Q: The target is the bacterial proteic killer suppression protein: MEVEFKNKKLQKCYEIHSKGVREFGDVVASKYILRINTIMAASNIDELNRMPVIRCHPLHGNREGQYAINLTGQMRLIFTLDGDKLQIAKIEEVSKHYDG

The starting minibinder is: DEEEEEEEEEELEELFDKIKMQLYKFFQSILEKALKKLDEEDEEEGEDEEERRRRRRRIIKQFRKGYIRKYRIIMQLMYAVLELLKELKEEQ

In silico complex, binder last:
């Protein structure tokens, strides 16, 4: 799939590991790069959803149209789909999950 | 036990992530060397800065495309190993 980034900070965190480490810490920065590489390597969203290891799933409610992939037990990669065939994944944010 | 099976899959996932990260670092090292060689060649005057920047962007894009293709092959092999291990475990 094609990948776009919401902003230059997210793009640089993918392109330059040390910038991701400063932004997210070492473990999350490494997972961020690997999960984006997985998105790029996938043919379409259906293939991503069938991959058991990354736990890609659509979000609902207020986040309708967004997808999440696990980075760690506490952190998620959020992206949306674009293009006529939904072939573009736009990286939106790295977000925390809080169990309250 | 389903809980133990999930824990084993998470441990294998973490191992594969470590392997994938080492591969990523290796390819980044190669890309950095290629860009350094390109910069040495472009020190010979004769191209404007805009064409130089376009050439660098094309090289980076082509390199990442080739890397992602190799990354996909490794991912498919890793998933095949996971499925094989699951099948062998079920036959016990």
């Amino acid at each position: 799939m094609e990948v776009e980034f919401k902003n230059k900070k997210l793009q640089k965190c993918y392109e330059i590991h040390s910038k991701g480490v400063r932004e997210f810490g070492d473990v999350v920065a490494s997972k961020y790069i690997l999960r984006i590489n997985t998105i790029m390597a996938a043919s379409n969203i259906d293939e991503l959803n069938r991959m058991p290891v990354i736990r890609c799933h659509p979000l609902h409610g207020n986040r309708e149209g967004q997808y999440a992939i696990n980075l760690t037990g506490q952190m998620r990669l959020i992206f949306t789909l674009d293009g006529d065939k939904l072939q573009i994944a736009k990286i939106e944010e790295v977000s925390k999950h809080y169990d309250g | 036990d389903e809980e133990e099976e999930e824990e084993e899959e998470e441990e294998l996932e973490e191992l594969f992530d470590k392997i994938k990260m080492q591969l990523y670092k290796f390819f980044q090292s190669i890309l950095e060397k290629a860009l350094k060689k390109l910069d040495e060649e472009d020190e010979e005057e004769g191209e404007d800065e805009e064409e130089r920047r376009r050439r660098r962007r094309r090289i980076i894009k082509q390199f990442r495309k080739g890397y992602i293709r190799k990354y996909r092959i490794i991912m498919q092999l890793m998933y095949a190993v996971l499925e094989l291990l699951k099948e062998l475990k079920e036959e016990q």

A: Every structure and every change in binding described here is a prediction, not a measurement.

Q: True or false: Glu13→Tyr, Asp17→Glu and Arg72→Ile in the binder strengthen binding.

A: False; predicted binding gets far weaker. In the starting binder, Glu13 forms salt bridges with target Arg35 and Arg55, Asp17 with target Lys31 and Arg35, and Arg72 with target Glu47. Removing two charges and lengthening the third side chain may upset this pairing, but the variant cannot be placed reliably on the target. The starting design remains the incumbent, the best so far.

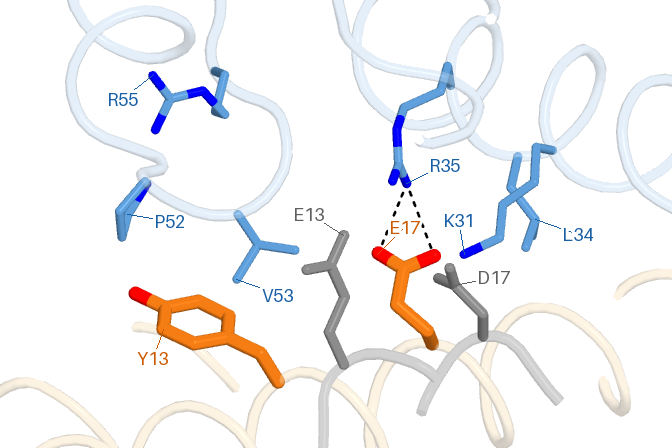
Asp17→Glu and Glu13→Tyr, with old side chains gray, new ones orange, and target residues including Lys31, Arg35 and Arg55 blue. Here and below, any dashes link polar atoms that lie close in one sampled model; some don't hold up in repeat predictions, and the text doesn't count them.

Q: Suppose someone swaps in Glu14→Pro, Asp17→Thr, Lys20→Glu and Met75→Asn. Is that an upgrade?

A: No, a predicted downgrade, with no dependable model of the new contacts. The binder gives up both acids that pair with target Lys31, plus a methionine resting on target Thr38 and Met51. Proline may also distort the first helix, though no single substitution can be blamed.

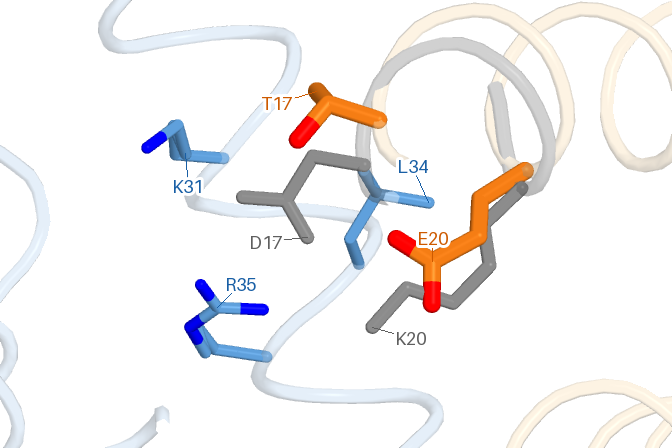
Asp17→Thr and Lys20→Glu beside target Lys31, Leu34 and Arg35.

Q: Does the variant with Glu13→Asp, Lys20→Phe, Tyr24→Leu and Tyr67→Lys represent an improvement?

A: No, a large regression in computed binding. In the incumbent, Lys20 and Tyr24 lie against target Leu34 and Ile33 respectively, and Tyr67 hydrogen-bonds to target Asn37. Changing these while shortening Glu13 may disturb several footholds at once, but how the variant sits is uncertain.

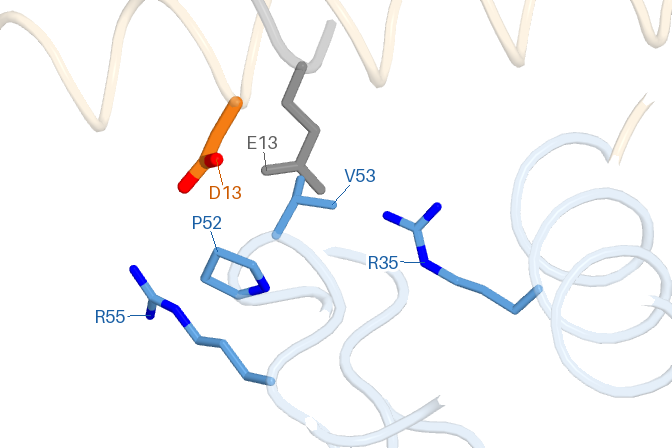
Glu13→Asp near target Arg35, Val53 and Arg55.

Q: True or false: Lys20→Arg, Tyr71→Ile, Met75→Ile and Tyr79→Phe strengthen binding.

A: False; modelled binding is essentially unchanged. Binder Ile71 touches target Asn37 and Ala41 but lacks the tyrosine's hydrogen bond to the backbone of target Leu34. Binder Phe79 lies against target Glu47, Arg50 and Met51. Elsewhere the second helix gains contacts while the first loses salt bridges, so the effects may cancel.

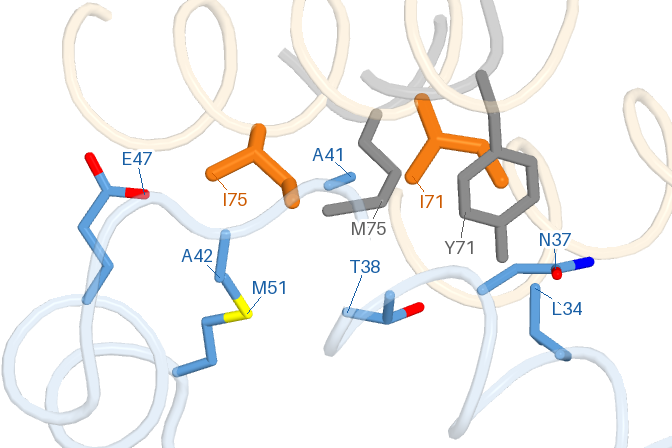
Tyr71→Ile and Met75→Ile facing target Leu34, Asn37, Ala41 and Met51.

Q: Would swapping in Glu10→Leu, Glu14→Tyr, Lys20→Ile and Tyr71→Glu be an upgrade?

A: No, a steep predicted downgrade. The incumbent's Glu14 pairs with target Lys31, and its Lys20 and Tyr71 both meet target Leu34. Putting a charge where the Tyr71 ring sits could be costly, but without a trustworthy bound structure that is conjecture.

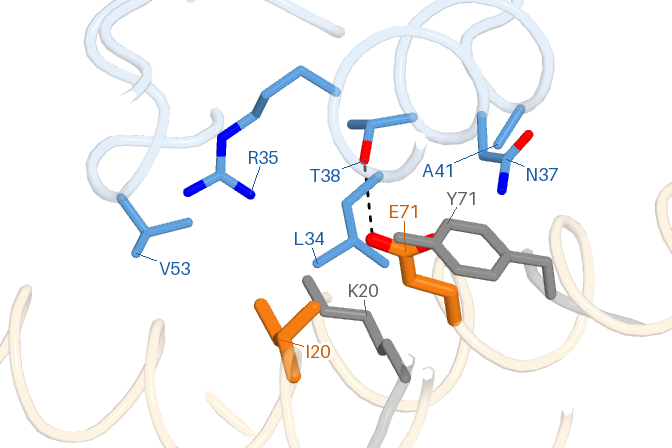
Tyr71→Glu and Lys20→Ile around target Leu34, Arg35 and Asn37.

Q: Do Glu13→Asp, Arg64→Lys, Arg72→His and Met75→Ala amount to an improvement?

A: No, computed binding falls sharply, and the new arrangement is unclear. All four side chains get shorter. Binder His72 probably cannot replace the salt bridge to target Glu47, and Ala75 offers little to cover target Thr38 and Met51.

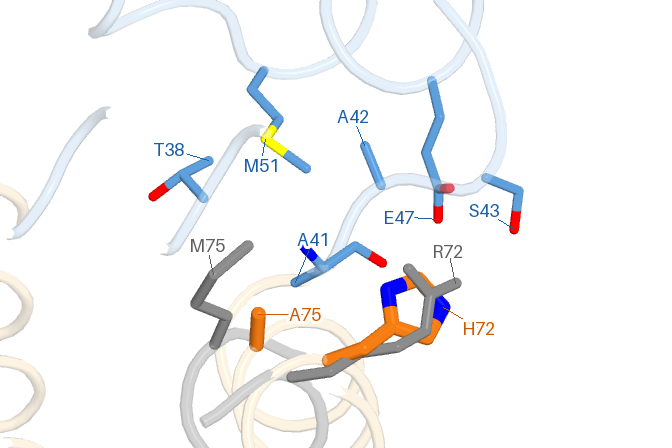
Arg72→His and Met75→Ala with target Thr38, Ala41, Glu47 and Met51.

Q: True or false: Glu13→Ser alone strengthens binding.

A: True, predicted binding improves. Serine keeps the contact with target Val53 while giving up the salt bridges to target Arg35 and Arg55, so those appear dispensable. Binder Tyr71 gains a hydrogen bond to target Thr38, and binder Leu82 reaches target Pro52. A small, neutral side chain may let the helices settle better. This variant becomes the incumbent.

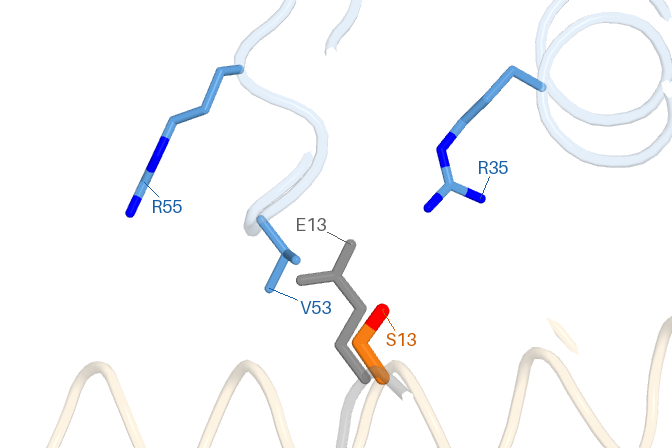
Glu13→Ser beside target Arg35, Val53 and Arg55.

Q: Suppose someone adds Glu5→Leu, Glu10→Leu, Lys20→Arg and Met78→Glu. Is that an upgrade?

A: Yes, a predicted upgrade, and all four carry forward. Where binder Glu10 only grazes target Val53, Leu10 rests on both it and target Pro52, plausibly suiting this nonpolar patch. Binder Glu78 newly meets target Met51, Arg20 stays on target Leu34, and Leu5 makes no lasting contact. Binder Ser13 also gains a hydrogen bond to the backbone of target Val53, while Glu14 loses its salt bridge. The credit belongs to the set.

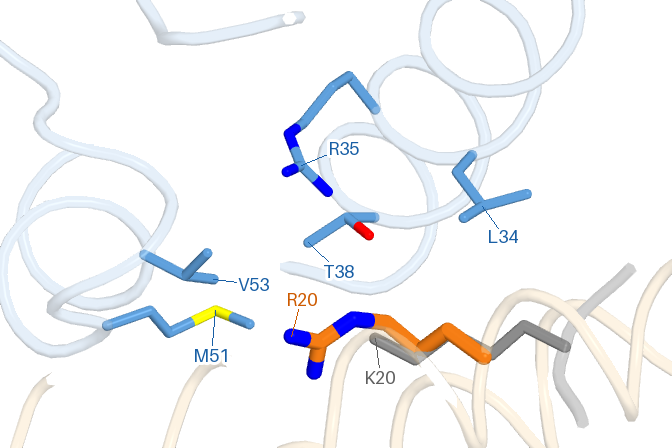
Lys20→Arg near target Leu34, Arg35 and Thr38.

Q: Does the variant with Tyr71→Leu, Tyr79→Phe and Glu83→Asp represent an improvement?

A: Yes, a modelled improvement, making it the incumbent. Binder Asp83 forms a salt bridge with target Arg50, where Glu83 has no stable partner. Phe79 loses the tyrosine's hydrogen bond to the backbone of target Glu47, but stays against that residue and target Arg50 and adds target Met51. Leu71 keeps the contact with target Asn37. The new charge pair may help, though this round doesn't isolate it.

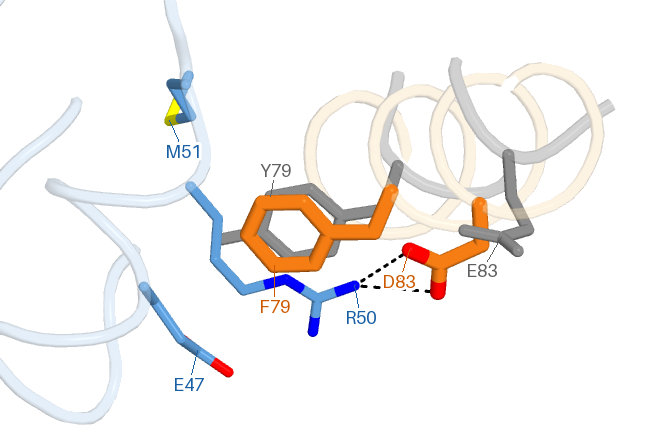
Tyr79→Phe and Glu83→Asp facing target Glu47, Arg50 and Met51.

Q: True or false: Gln28→Arg strengthens binding.

A: False; expected binding is about the same, so the incumbent stays. Unlike the glutamine, binder Arg28 reaches target His17 and hydrogen-bonds to it, as binder Tyr24 now does too. The contacts don't explain why this brings no gain.

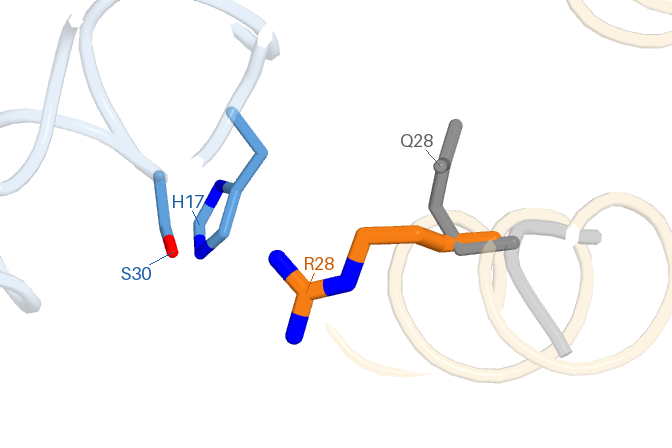
Gln28→Arg with target His17 and Ser30.

Q: Would swapping in Asp17→Gln be an upgrade?

A: No, a predicted downgrade. Binder Asp17 forms salt bridges with target Lys31 and Arg35. Glutamine still touches target Val53, but replaces those bridges with just a hydrogen bond to Arg35. As the only substitution, it suggests that negative charge matters here.

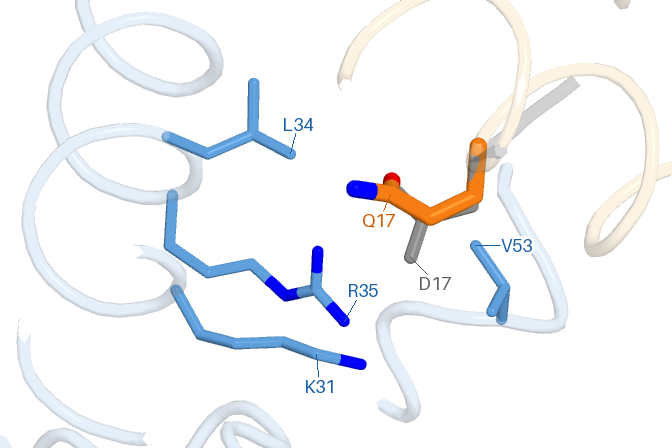
Asp17→Gln among target Lys31, Leu34, Arg35 and Val53.

Q: Is the Arg72→Gln variant an improvement?

A: No; computed binding is neither better nor worse. Glutamine still lies on target Ala41, but loses the hydrogen bonds to that residue's backbone and target Ser43, along with the salt bridge to target Glu47. Binder Gln76 picks up a hydrogen bond to Glu47, which may compensate. The incumbent keeps Arg72.

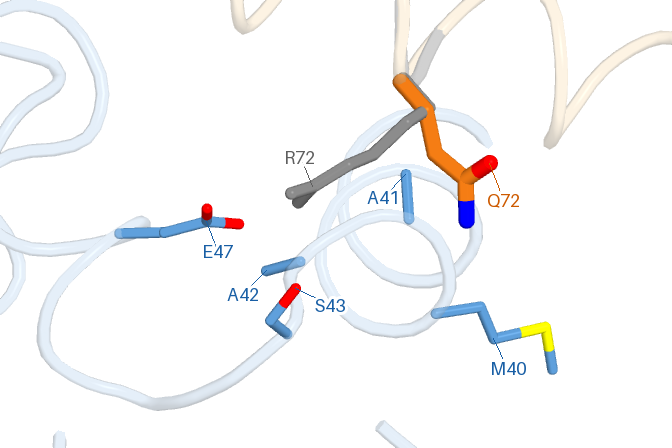
Arg72→Gln beside target Ala41, Ser43 and Glu47.

Q: True or false: Arg53→Glu strengthens binding.

A: False; predicted binding hardly moves. Neither side chain at binder position 53 stays in touch with the target, which probably explains why reversing the charge does so little.

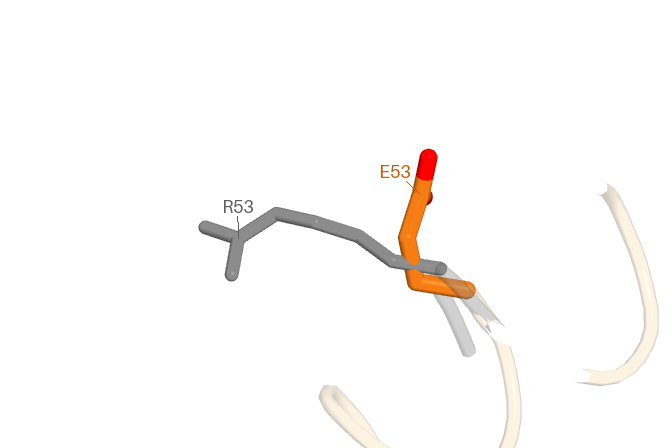
Arg53→Glu, with no target residue near enough to draw.

Q: Suppose someone swaps in Gln28→Arg, Ile30→Arg, Glu43→Asp and Met75→Ile. Is that an upgrade?

A: No, more of a wash in the predictions. Binder Arg28 again engages target His17, while binder positions 30 and 43 stay off the interface. Ile75 keeps methionine's contacts with target Ala41 and Met51 but misses target Ala42 and Glu47. None of these substitutions is kept.

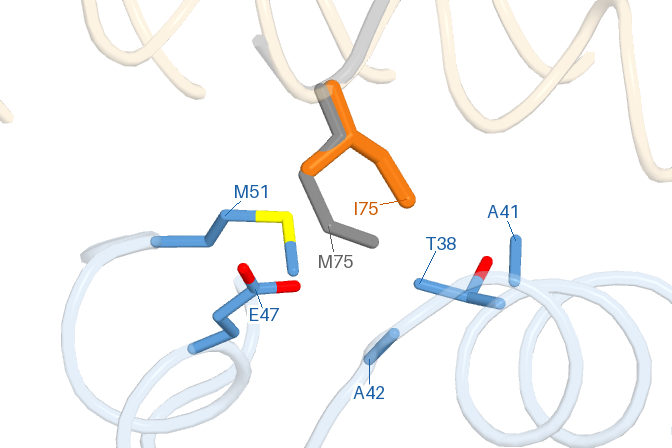
Met75→Ile near target Ala41, Ala42, Glu47 and Met51.

Q: Do Glu14→His, Arg20→Phe, Arg72→Leu and Glu78→Asp represent an improvement?

A: No, a large predicted regression, with no reliable picture of the complex. The incumbent's Glu14 and Arg20 rest on target Val53 and Leu34 respectively, and its Glu78 only brushes the target. Leucine cannot make Arg72's polar contacts, but glutamine loses them harmlessly, so that loss alone seems insufficient as an explanation.

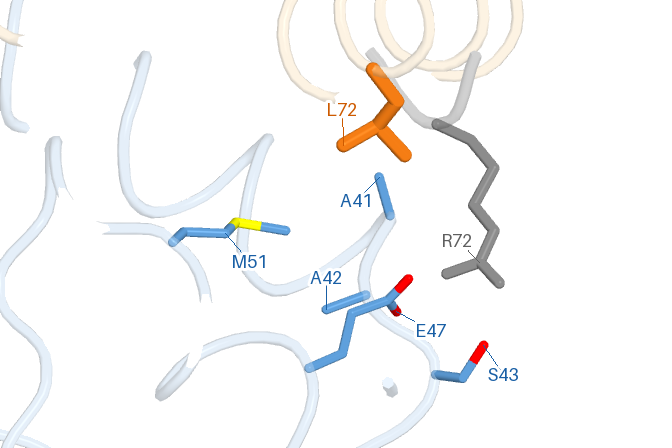
Arg72→Leu facing target Ala41, Ser43 and Glu47.

Q: True or false: Gln28→Arg, Ile60→Arg and Met75→Ile strengthen binding.

A: False; modelled binding is essentially unchanged, and the incumbent stands. Binder Arg28 hydrogen-bonds to target His17 and Ser30, and Arg60 just reaches target Glu15 and Ile16. Ile75 again covers less than methionine, and binder Leu82 leaves target Pro52, perhaps offsetting the gains.

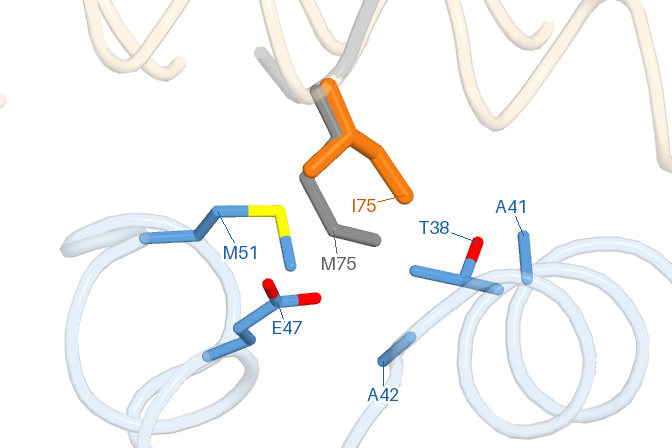
Met75→Ile with target Thr38, Ala41, Ala42, Glu47 and Met51.

Q: Would swapping in Glu9→Leu, Gln28→Arg, Arg53→Glu and Ile60→Arg be an upgrade?

A: Yes, a predicted upgrade, and all four are kept. Two previously unengaged binder positions join the interface: Arg28 hydrogen-bonds to target His17 and Ser30, and Arg60 lies against target Ile16. Binder Tyr24 also gains contacts with His17 and Ser30. Leu9 only skims target Pro52, as the glutamate does, and Glu53 stays clear. The wider interface may help, but Arg28 and Glu53 are each neutral alone, so no one substitution earns the credit.

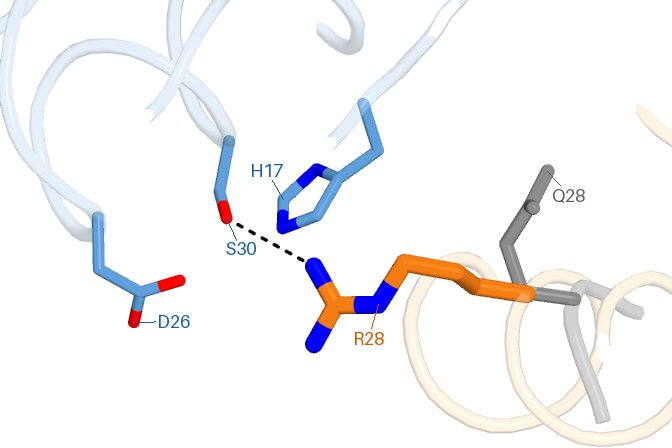
Gln28→Arg near target His17, Asp26 and Ser30.

Q: Which design is best overall?

A: This last incumbent, predicted to bind far better than the start and with a confidently modelled interface: DEEELEEELLELSELFDKIRMQLYKFFRSILEKALKKLDEEDEEEGEDEEERERRRRRIRKQFRKGYIRKLRIIMQLEFAVLDLLKELKEEQ

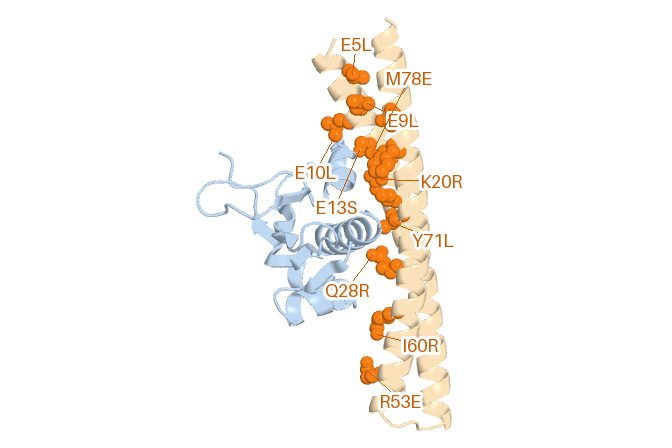
The final complex, with the target pale blue, the binder pale orange, and side chains that differ from the start as orange spheres.

Q: What does this target want from a binder?

A: On the binder's first helix, the predictions favor an acid at 17 facing target Lys31 and Arg35, and a small, neutral serine at 13 against target Val53. Single substitutions support both. With less direct support, they favor Leu10 on target Pro52 and Val53, long side chains at 20 and 21 over target Leu34, and hydrogen-bonding Tyr24 and Arg28 by target His17.

On the second helix, the favored design lays nonpolar Ile68, Leu71 and Met75 across the target surface formed by Asn37, Ala41 and Met51. Binder Phe79 and Asp83 meet target Arg50, while Arg60 and Arg64 reach target Ile16 and Tyr14. Position 72 accepts arginine or glutamine.

The predictions argue against neutralizing Asp17. Proline in the first helix, an acid at 71, a short side chain at 75 and nonpolar residues at 20 or 72 also deserve caution, though each appears only alongside other substitutions. Extra salt bridges and hydrogen bonds do not by themselves ensure better predicted binding.